# Fitting a nanobody to argininosuccinate lyase

A tyrosine stands out on one strand of the target, argininosuccinate lyase from Ignavibacteria bacterium, offering a binder both an aromatic ring and a hydroxyl group. Around it lie serines, hydrophobic side chains and several charged residues.

Target sequence: MKKAFYLAVFAVLFFAASQEVSAQAAQDFTLVNQTGVSIYQLHVSPSDTKMWGDDVLASGVLNSGTQTGIVFSPANEVCLYDIKVTDKDGSSLYWTGVDLCKYAEITLYYDFDKAEGTATFK

Starting nanobody (VHH): QVQLQESGGGLVQAGGSLRLSCAASERLDDTYDVGWFRQGPGKEREFAAAIDGYDGTTYYADSVKGRFTISRDNDKNTVYLQMNSLKPDDTAVYYCAAPSSTGWNNPLKPEDFKYWGQGTQVTVSS

In silico complex, binder last:
Amino acid sequence: MKKAFYLAVFAVLFFAASQEVSAQAAQDFTLVNQTGVSIYQLHVSPSDTKMWGDDVLASGVLNSGTQTGIVFSPANEVCLYDIKVTDKDGSSLYWTGVDLCKYAEITLYYDFDKAEGTATFK
Amino acid sequence: QVQLQESGGGLVQAGGSLRLSCAASERLDDTYDVGWFRQGPGKEREFAAAIDGYDGTTYYADSVKGRFTISRDNDKNTVYLQMNSLKPDDTAVYYCAAPSSTGWNNPLKPEDFKYWGQGTQVTVSS
Repeated sequence: MKKAFYLAVFAVLFFAASQEVSAQAAQDFTLVNQTGVSIYQLHVSPSDTKMWGDDVLASGVLNSGTQTGIVFSPANEVCLYDIKVTDKDGSSLYWTGVDLCKYAEITLYYDFDKAEGTATFK
Repeated sequence: QVQLQESGGGLVQAGGSLRLSCAASERLDDTYDVGWFRQGPGKEREFAAAIDGYDGTTYYADSVKGRFTISRDNDKNTVYLQMNSLKPDDTAVYYCAAPSSTGWNNPLKPEDFKYWGQGTQVTVSS
């Protein structure tokens, strides 16, 4: 059985950043929740592993209309990631193949009329 | 649009086995869960088994756990339900279902499934 390497990904409050001791990873990004529902779990994993790691929000909740910083430690060279968000009831939305070397801000939306999740990337 | 078609149903004696197939008309990508639901005579539709499209995690209702096995063949866009040790209480129309790739996904919630097959009848005689 092949063990996947485990990468630590952390959610960080932007408003409390007072010190930068190490170089920011290229994959660091801001996740903005505009879905209209609260996000209870967040998973960010390399697209080629097909394996979710730990919930990067831990016990936190990312309410709609708020945002969080996602920090990669240590920095790595993998650019393509999959993102899964999970609501209070255990239902999930997915975005796959996201180039975190290219984009630093991801805003998540949910279109209730079409019943589909969408995103913008900057 | 994904169209789902169940097959493999039929009449079988108690203790017997059947294998149901759920074929998709288009490629199911890695994010599509597939669920099997069943509806017995005079009963509401209930969850039987599901497989997570991303990591392959399987889920089973307590009433079928240990007797049914769900599996996926991505090359054939087909999900299978192997049903062993069948009981008369397993008599039902069996439906396969899948969510949209951009909608909410919860393998245990029927309301998160967008595409449904027409069903295949399984009848277990004593």

Every structure and outcome here is a computed prediction, untested by experiment. Residues are numbered sequentially along each chain, not by an antibody scheme, and belong to the binder unless identified as the target's.

The tyrosine is target Y94, and at the start it touches binder T31 in CDR1 and N105 in CDR3. In CDR2, Y54 lies against target K50, W52 and D82. CDR3 sets W104 into a partly hydrophobic patch and makes backbone hydrogen bonds to target S92 and G117. Each design below mutates the running best, initially this starting nanobody.

## Design 1: T31→V, Y54→M and N105→I

Owing to T31→V, Y54→M and N105→I, the predicted complex weakens greatly. V31 leaves target Y94, while I105 keeps the asparagine's contacts. M54 has no hydroxyl for the hydrogen bond to target D82, and it trades target K50 and W52 for K84 and Y94. The binder shifts, gaining a salt bridge to target K84 but losing the one to target K50. The blame cannot be divided among the mutations.

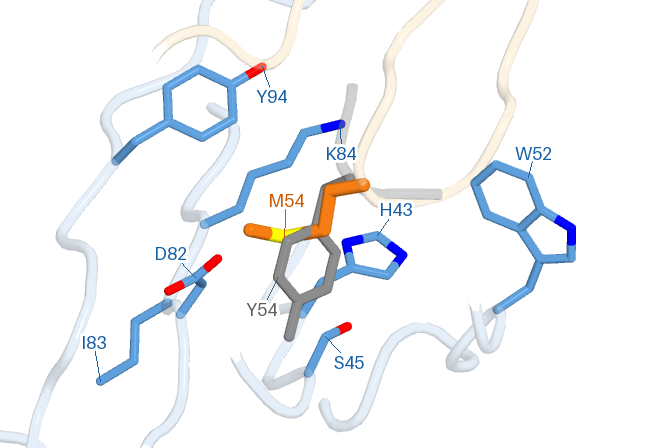
Y54→M near target W52, D82, K84 and Y94, with the old binder laid onto the new pose, the old side chain gray, the new one orange and the target blue. In every panel, a dashed line is a polar contact in that particular model; some don't hold up in repeat predictions, and the text doesn't count them.

## Design 2: N105→I

N105→I alone versus the running best gives a large predicted advantage to the running best. Isoleucine retains the backbone hydrogen bond to target S92 and the packing on target Y94, but T102 loses its packing on target E116, and D112 its bond to target S91. A hydrophobic side chain branched close to the backbone may disturb how the rest of CDR3 settles.

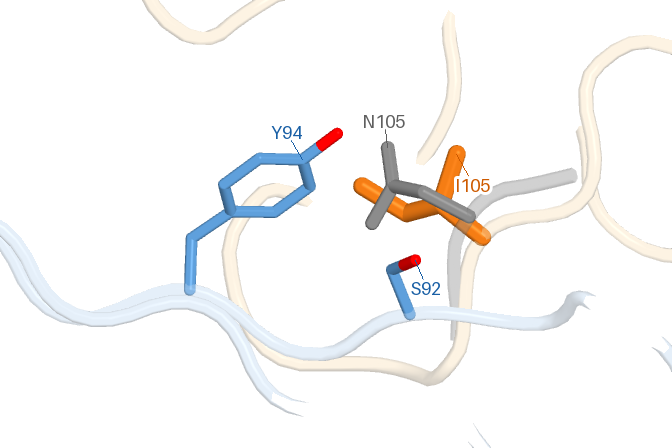
N105→I beside target S92 and Y94.

## Design 3: D30→Y, S100→R and G103→L

Predicted binding after D30→Y, S100→R and G103→L deteriorates sharply. The tyrosine removes the CDR1 charge that pairs with target K50, while arginine and leucine add bulk where CDR3 only grazes target A115 and its surroundings. No reliable pose emerges, so the cause remains open.

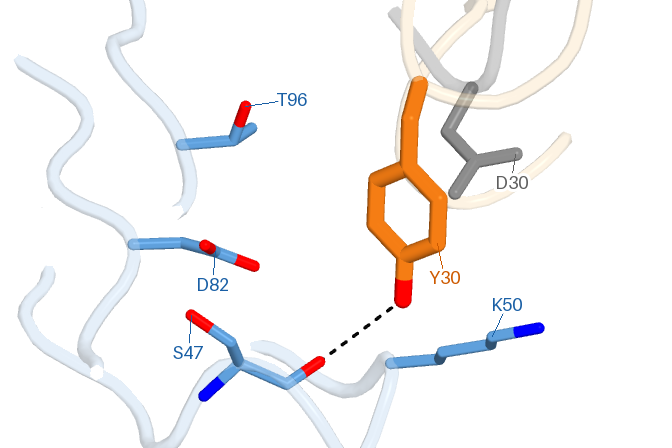
D30→Y with target S47, K50, D82 and T96.

## Design 4: W104→F

In the prediction, W104→F appears to compromise binding severely. The tryptophan rests against target V37, D87, S91, S92, L93 and Y110, whereas the phenylalanine variant cannot be placed with confidence. A single ring is probably too small to cover this patch.

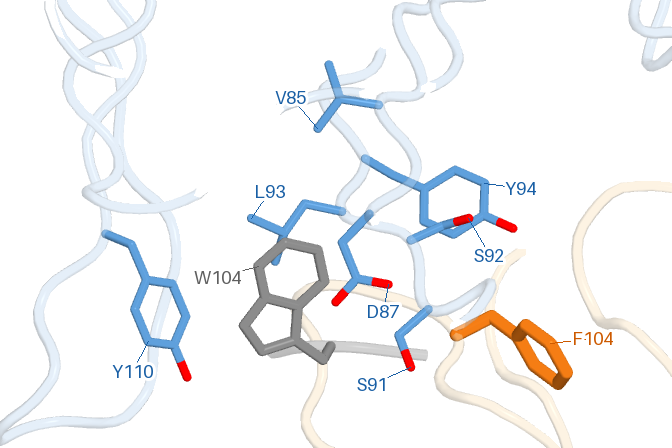
W104→F laid onto the earlier pose, among target D87, S91, L93 and Y110.

## Design 5: G103→T

What G103→T does is greatly reduce predicted binding. Glycine lightly brushes target S92, L93 and A115, and threonine adds a hydrogen bond to the backbone of target A115. Although Y54 and W104 gain packing, N105 loses target Y94, K109 its salt bridge to target D89, and D112 its bond to target S91. A side chain here seems to fit only at the expense of the rest of the loop.

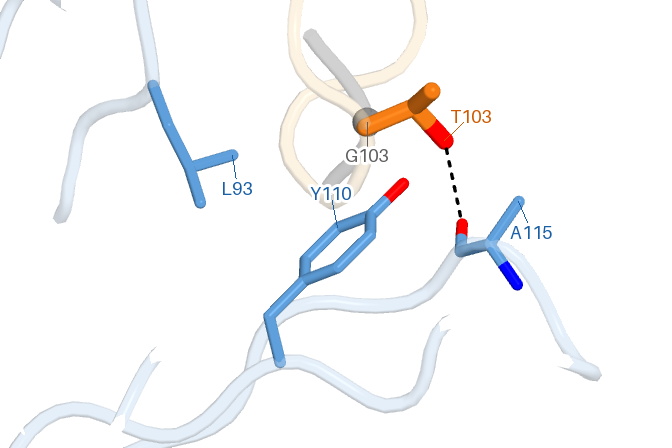
G103→T near target L93, Y110 and A115.

## Design 6: D52→L

Owing to D52→L, the modelled complex becomes much weaker. This CDR2 aspartate just reaches target Y94, and leucine makes no lasting contact. The pose moves, and K109 loses its salt bridge to target D89. The similar size of the two side chains suggests that polarity matters here.

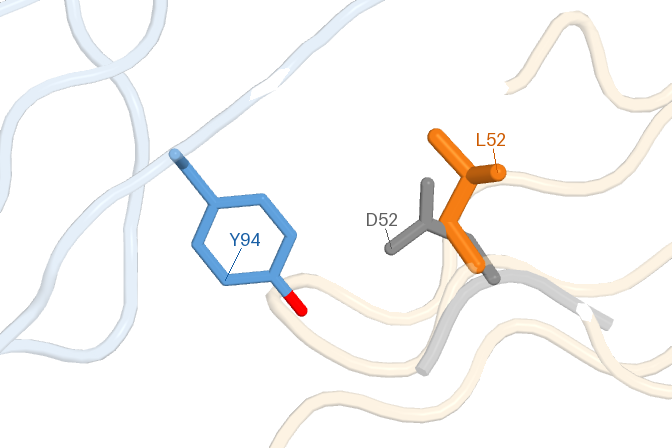
D52→L beside target Y94.

## Design 7: Y54→K, G103→D and N105→L

Against Y54→K, G103→D and N105→L, the running best holds a wide advantage in predicted binding. Lysine removes the ring that lies on target K50 and W52, aspartate adds charge near target A115, and leucine replaces the amide beside target Y94. The resulting pose is too uncertain to separate these effects.

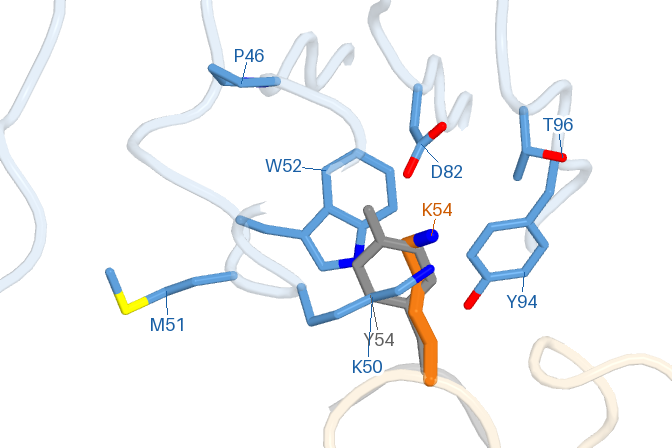
Y54→K laid onto the earlier pose, near target K50, W52 and D82.

## Design 8: D33→V, S101→G and G103→E

Computed binding after D33→V, S101→G and G103→E falls steeply, and no dependable pose remains. Neither D33 in CDR1 nor S101 in CDR3 has a steady target contact to lose. Crowding by glutamate near target L93 and A115 is plausible, although the other mutations could alter loop shape.

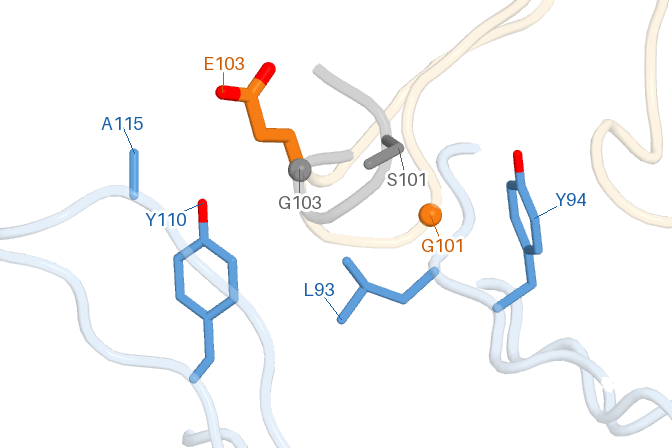
G103→E and S101→G with target L93, Y94, Y110 and A115.

## Design 9: T102→I

By the calculation, T102→I appears to compromise binding. Isoleucine preserves this CDR3 position's packing on target E116 and backbone bond to target G117. Y54 and W104 gain packing, but N105 parts from target Y94 and K109 from target D89. The local contacts do not explain the decline, which may reflect a small rearrangement of the loop.

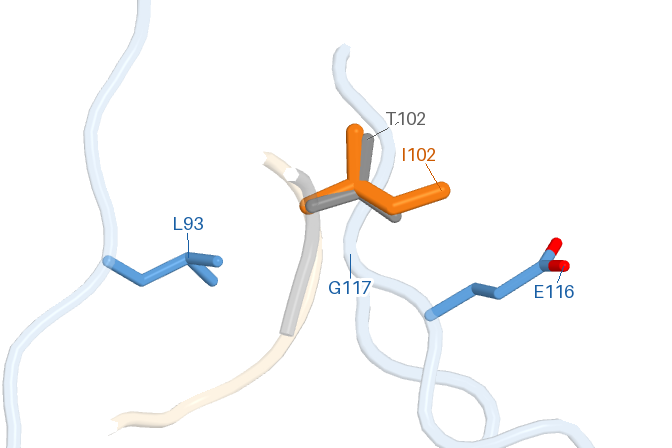
T102→I beside target L93, E116 and G117.

## Design 10: W104→V

The effect of W104→V is to cut predicted binding drastically. The broad tryptophan contact with the patch around target L93 and Y110 gives way to an uncertain pose. Valine is hydrophobic but small, which again suggests that the patch needs a large surface.

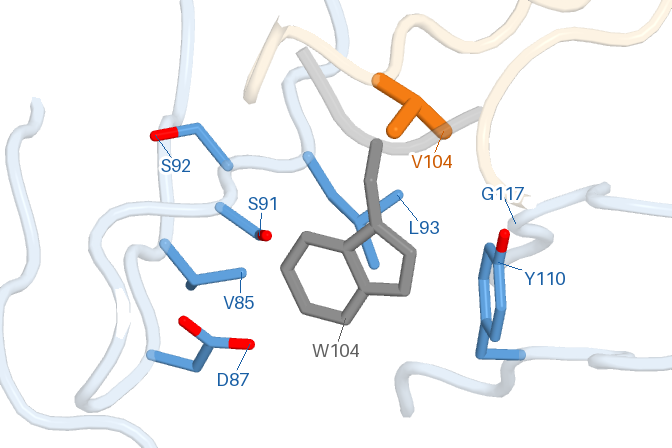
W104→V among target V85, D87, L93 and Y110.

## Design 11: D30→S

With D30→S, the predicted complex stays about as strong as before. Serine gives up the salt bridge to target K50 and only skims that lysine. Elsewhere, Y54 gains target M51 and T102 loses its packing on target E116. The salt bridge seems dispensable, perhaps because water competes for both charges. The mutation is not carried forward.

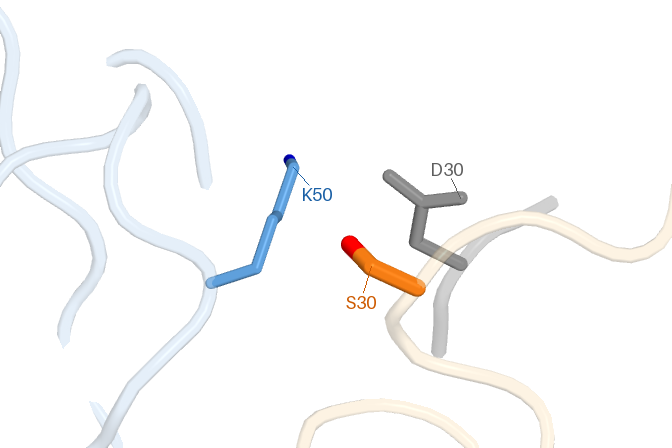
D30→S beside target K50.

## Design 12: T31→H, N105→Q and D112→E

T31→H, N105→Q and D112→E versus the running best gives the predicted advantage to the variant. The contacts stay the same: H31 and Q105 lie against target Y94, Q105 keeps the backbone bond to target S92, and E112 in CDR3 bonds to target S91. Larger polar side chains may reach these partners more comfortably, but the contacts neither explain the gain nor single out a mutation. All three are carried forward in the new running best.

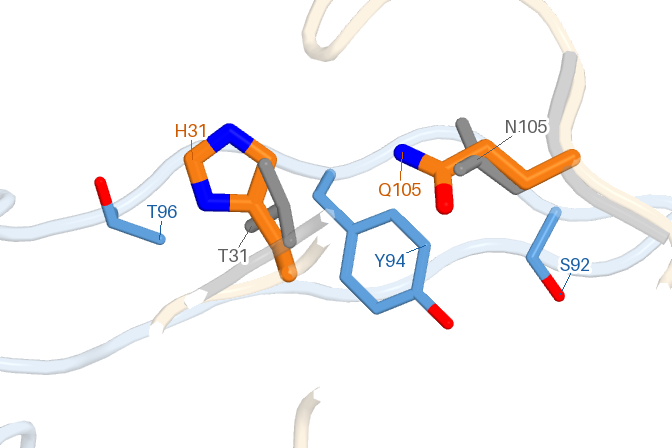
N105→Q and T31→H near target S92, Y94 and T96.

## Design 13: D55→Y, G103→W and Q105→S

Expected binding after D55→Y, G103→W and Q105→S deteriorates greatly. Large rings replace CDR2's D55, which grazes target W52, and the glycine near target L93. Serine also shortens the side chain that meets target Y94. Without a trustworthy pose, crowding at position 103 is only one possible cause.

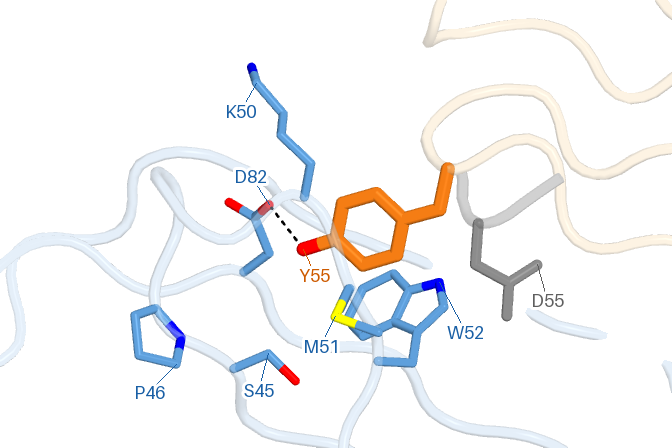
D55→Y near target K50, M51, W52 and D82.

## Design 14: D52→N

In the model, D52→N appears to boost binding. A glancing contact with target Y94 becomes a hydrogen bond. In CDR1, Y32 replaces H31 against that tyrosine, and D30 loses its salt bridge to target K50. Asparagine keeps the polarity that leucine lacks while shedding the charge and adding a hydrogen bond donor, which may suit the tyrosine better. This design becomes the running best.

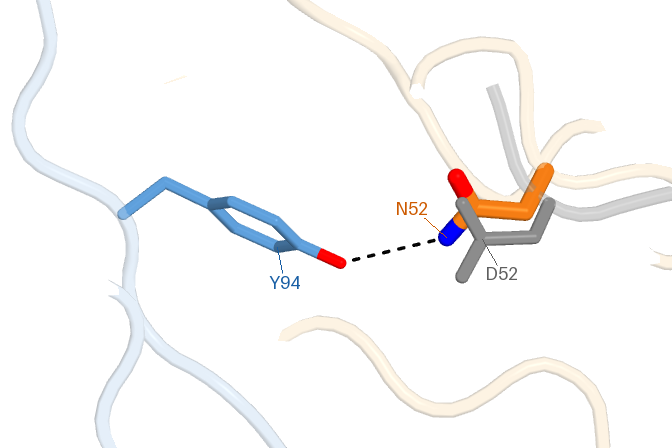
D52→N beside target Y94.

## Design 15: Y32→N, Y54→R and K109→Q

What Y32→N, Y54→R and K109→Q do together is sharply reduce predicted binding. R54 keeps the tyrosine's packing partners, forms a salt bridge to target D82 and hydrogen bonds to target P46 and T49. However, N32 scarcely reaches target Y94, and neutral Q109 lets go of target D89. The bonds from N52 to target Y94 and from N106 to target S91 also disappear. Gains at one position apparently cannot repay losses across the interface.

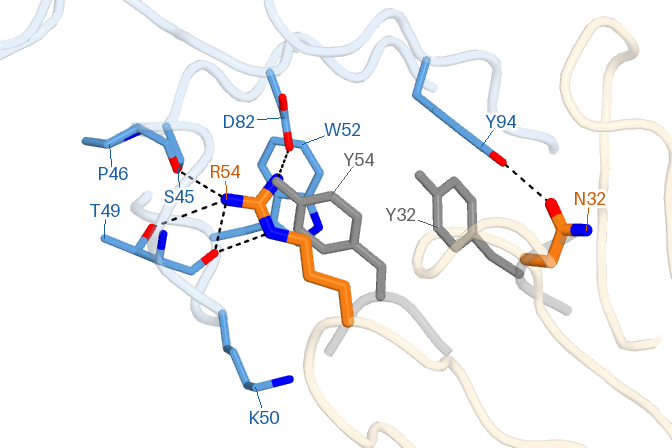
Y54→R and Y32→N with target P46, T49, W52, D82 and Y94.

## Design 16: G103→E, Q105→V and E112→D

Owing to G103→E, Q105→V and E112→D, the computed complex weakens greatly. E103 presses on target A115, V105 keeps its backbone bond but loses target Y94, and the shorter D112 no longer bonds to target S91. W104 gains packing while K109 loses its salt bridge, as with G103→T. That resemblance suggests a similar disturbance of CDR3, though any of the mutations may contribute.

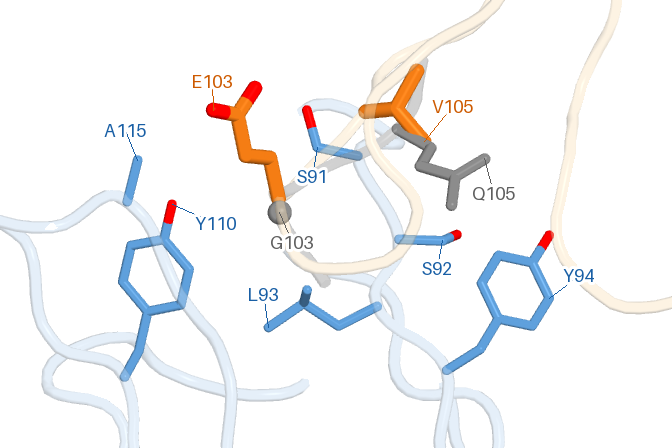
Q105→V and G103→E near target S92, Y94 and A115.

## Design 17: G103→F, W104→L and Q105→G

Comparing G103→F, W104→L and Q105→G with the running best, predicted binding strongly favors the running best. These mutations add bulk near target A115, shrink the side chain covering target L93 and Y110, and remove one that meets target Y94. The variant has no reliable pose from which to judge them individually.

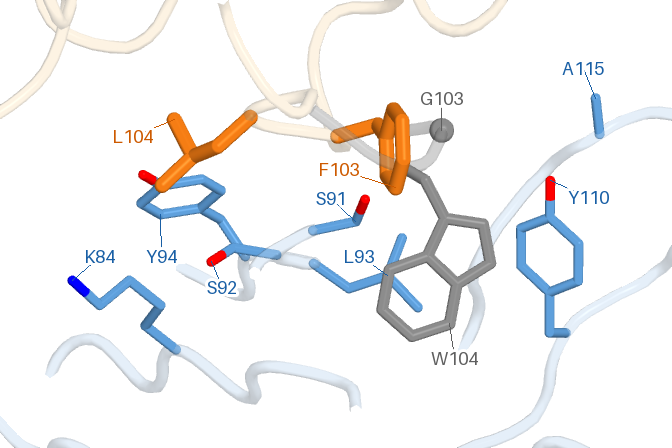
W104→L and G103→F laid onto the earlier pose, near target L93, Y110 and A115.

## Design 18: W104→Y

Predicted binding after W104→Y drops steeply, and the binder can no longer be placed reliably. Tyrosine offers both a ring and a hydrogen bond donor, yet fares like phenylalanine and valine. The patch around target V37, L93 and Y110 probably needs the size and shape of tryptophan's fused rings.

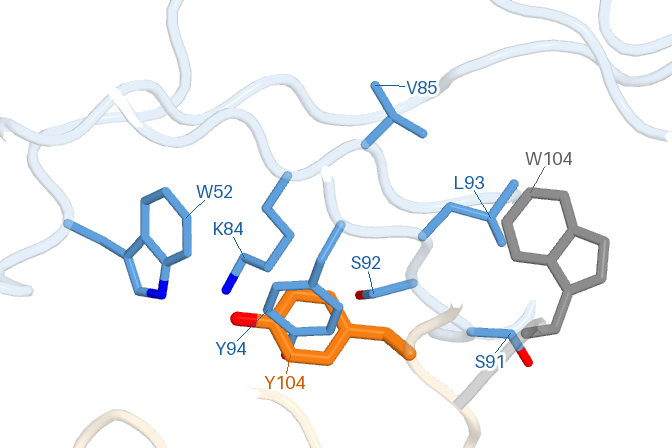
W104→Y laid onto the earlier pose, near target V85, S91, S92 and L93.

## What the target wants from a binder

The overall best is design 14, which carries T31→H, D52→N, N105→Q and D112→E and is predicted to bind far better than the start.

Final sequence: QVQLQESGGGLVQAGGSLRLSCAASERLDDHYDVGWFRQGPGKEREFAAAINGYDGTTYYADSVKGRFTISRDNDKNTVYLQMNSLKPDDTAVYYCAAPSSTGWQNPLKPEEFKYWGQGTQVTVSS

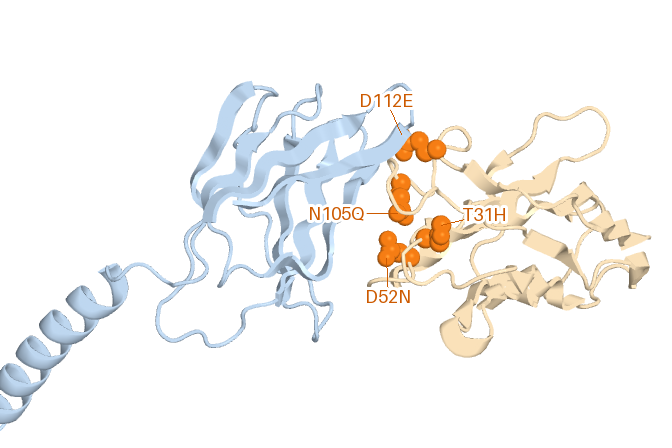
The whole final complex, with the target pale blue, the binder pale orange and the side chains that differ from the start as orange spheres.

The predictions favor a CDR3 with tryptophan at 104, covering the patch around target L93 and Y110, and glycine at 103. On either side, T102 and Q105 make backbone hydrogen bonds to target G117 and S92. Polar side chains seem preferable at both positions, since isoleucine keeps those bonds yet lowers predicted binding. Farther along, N106 and E112 bond to target S91, and positively charged K109 pairs with target D89.

Around target Y94, the favored arrangement is a neutral amide at 52, with packing from Y32 and Q105. Y54 supplies a ring for target K50 and W52 and a hydrogen bond to target D82, although it is never mutated alone. The charge at 30 appears optional.

The predictions argue against shrinking W104, adding a side chain at 103, or placing branched hydrophobic residues at 52, 102 or 105. They also favor judging each new contact by what the rest of the interface gives up for it.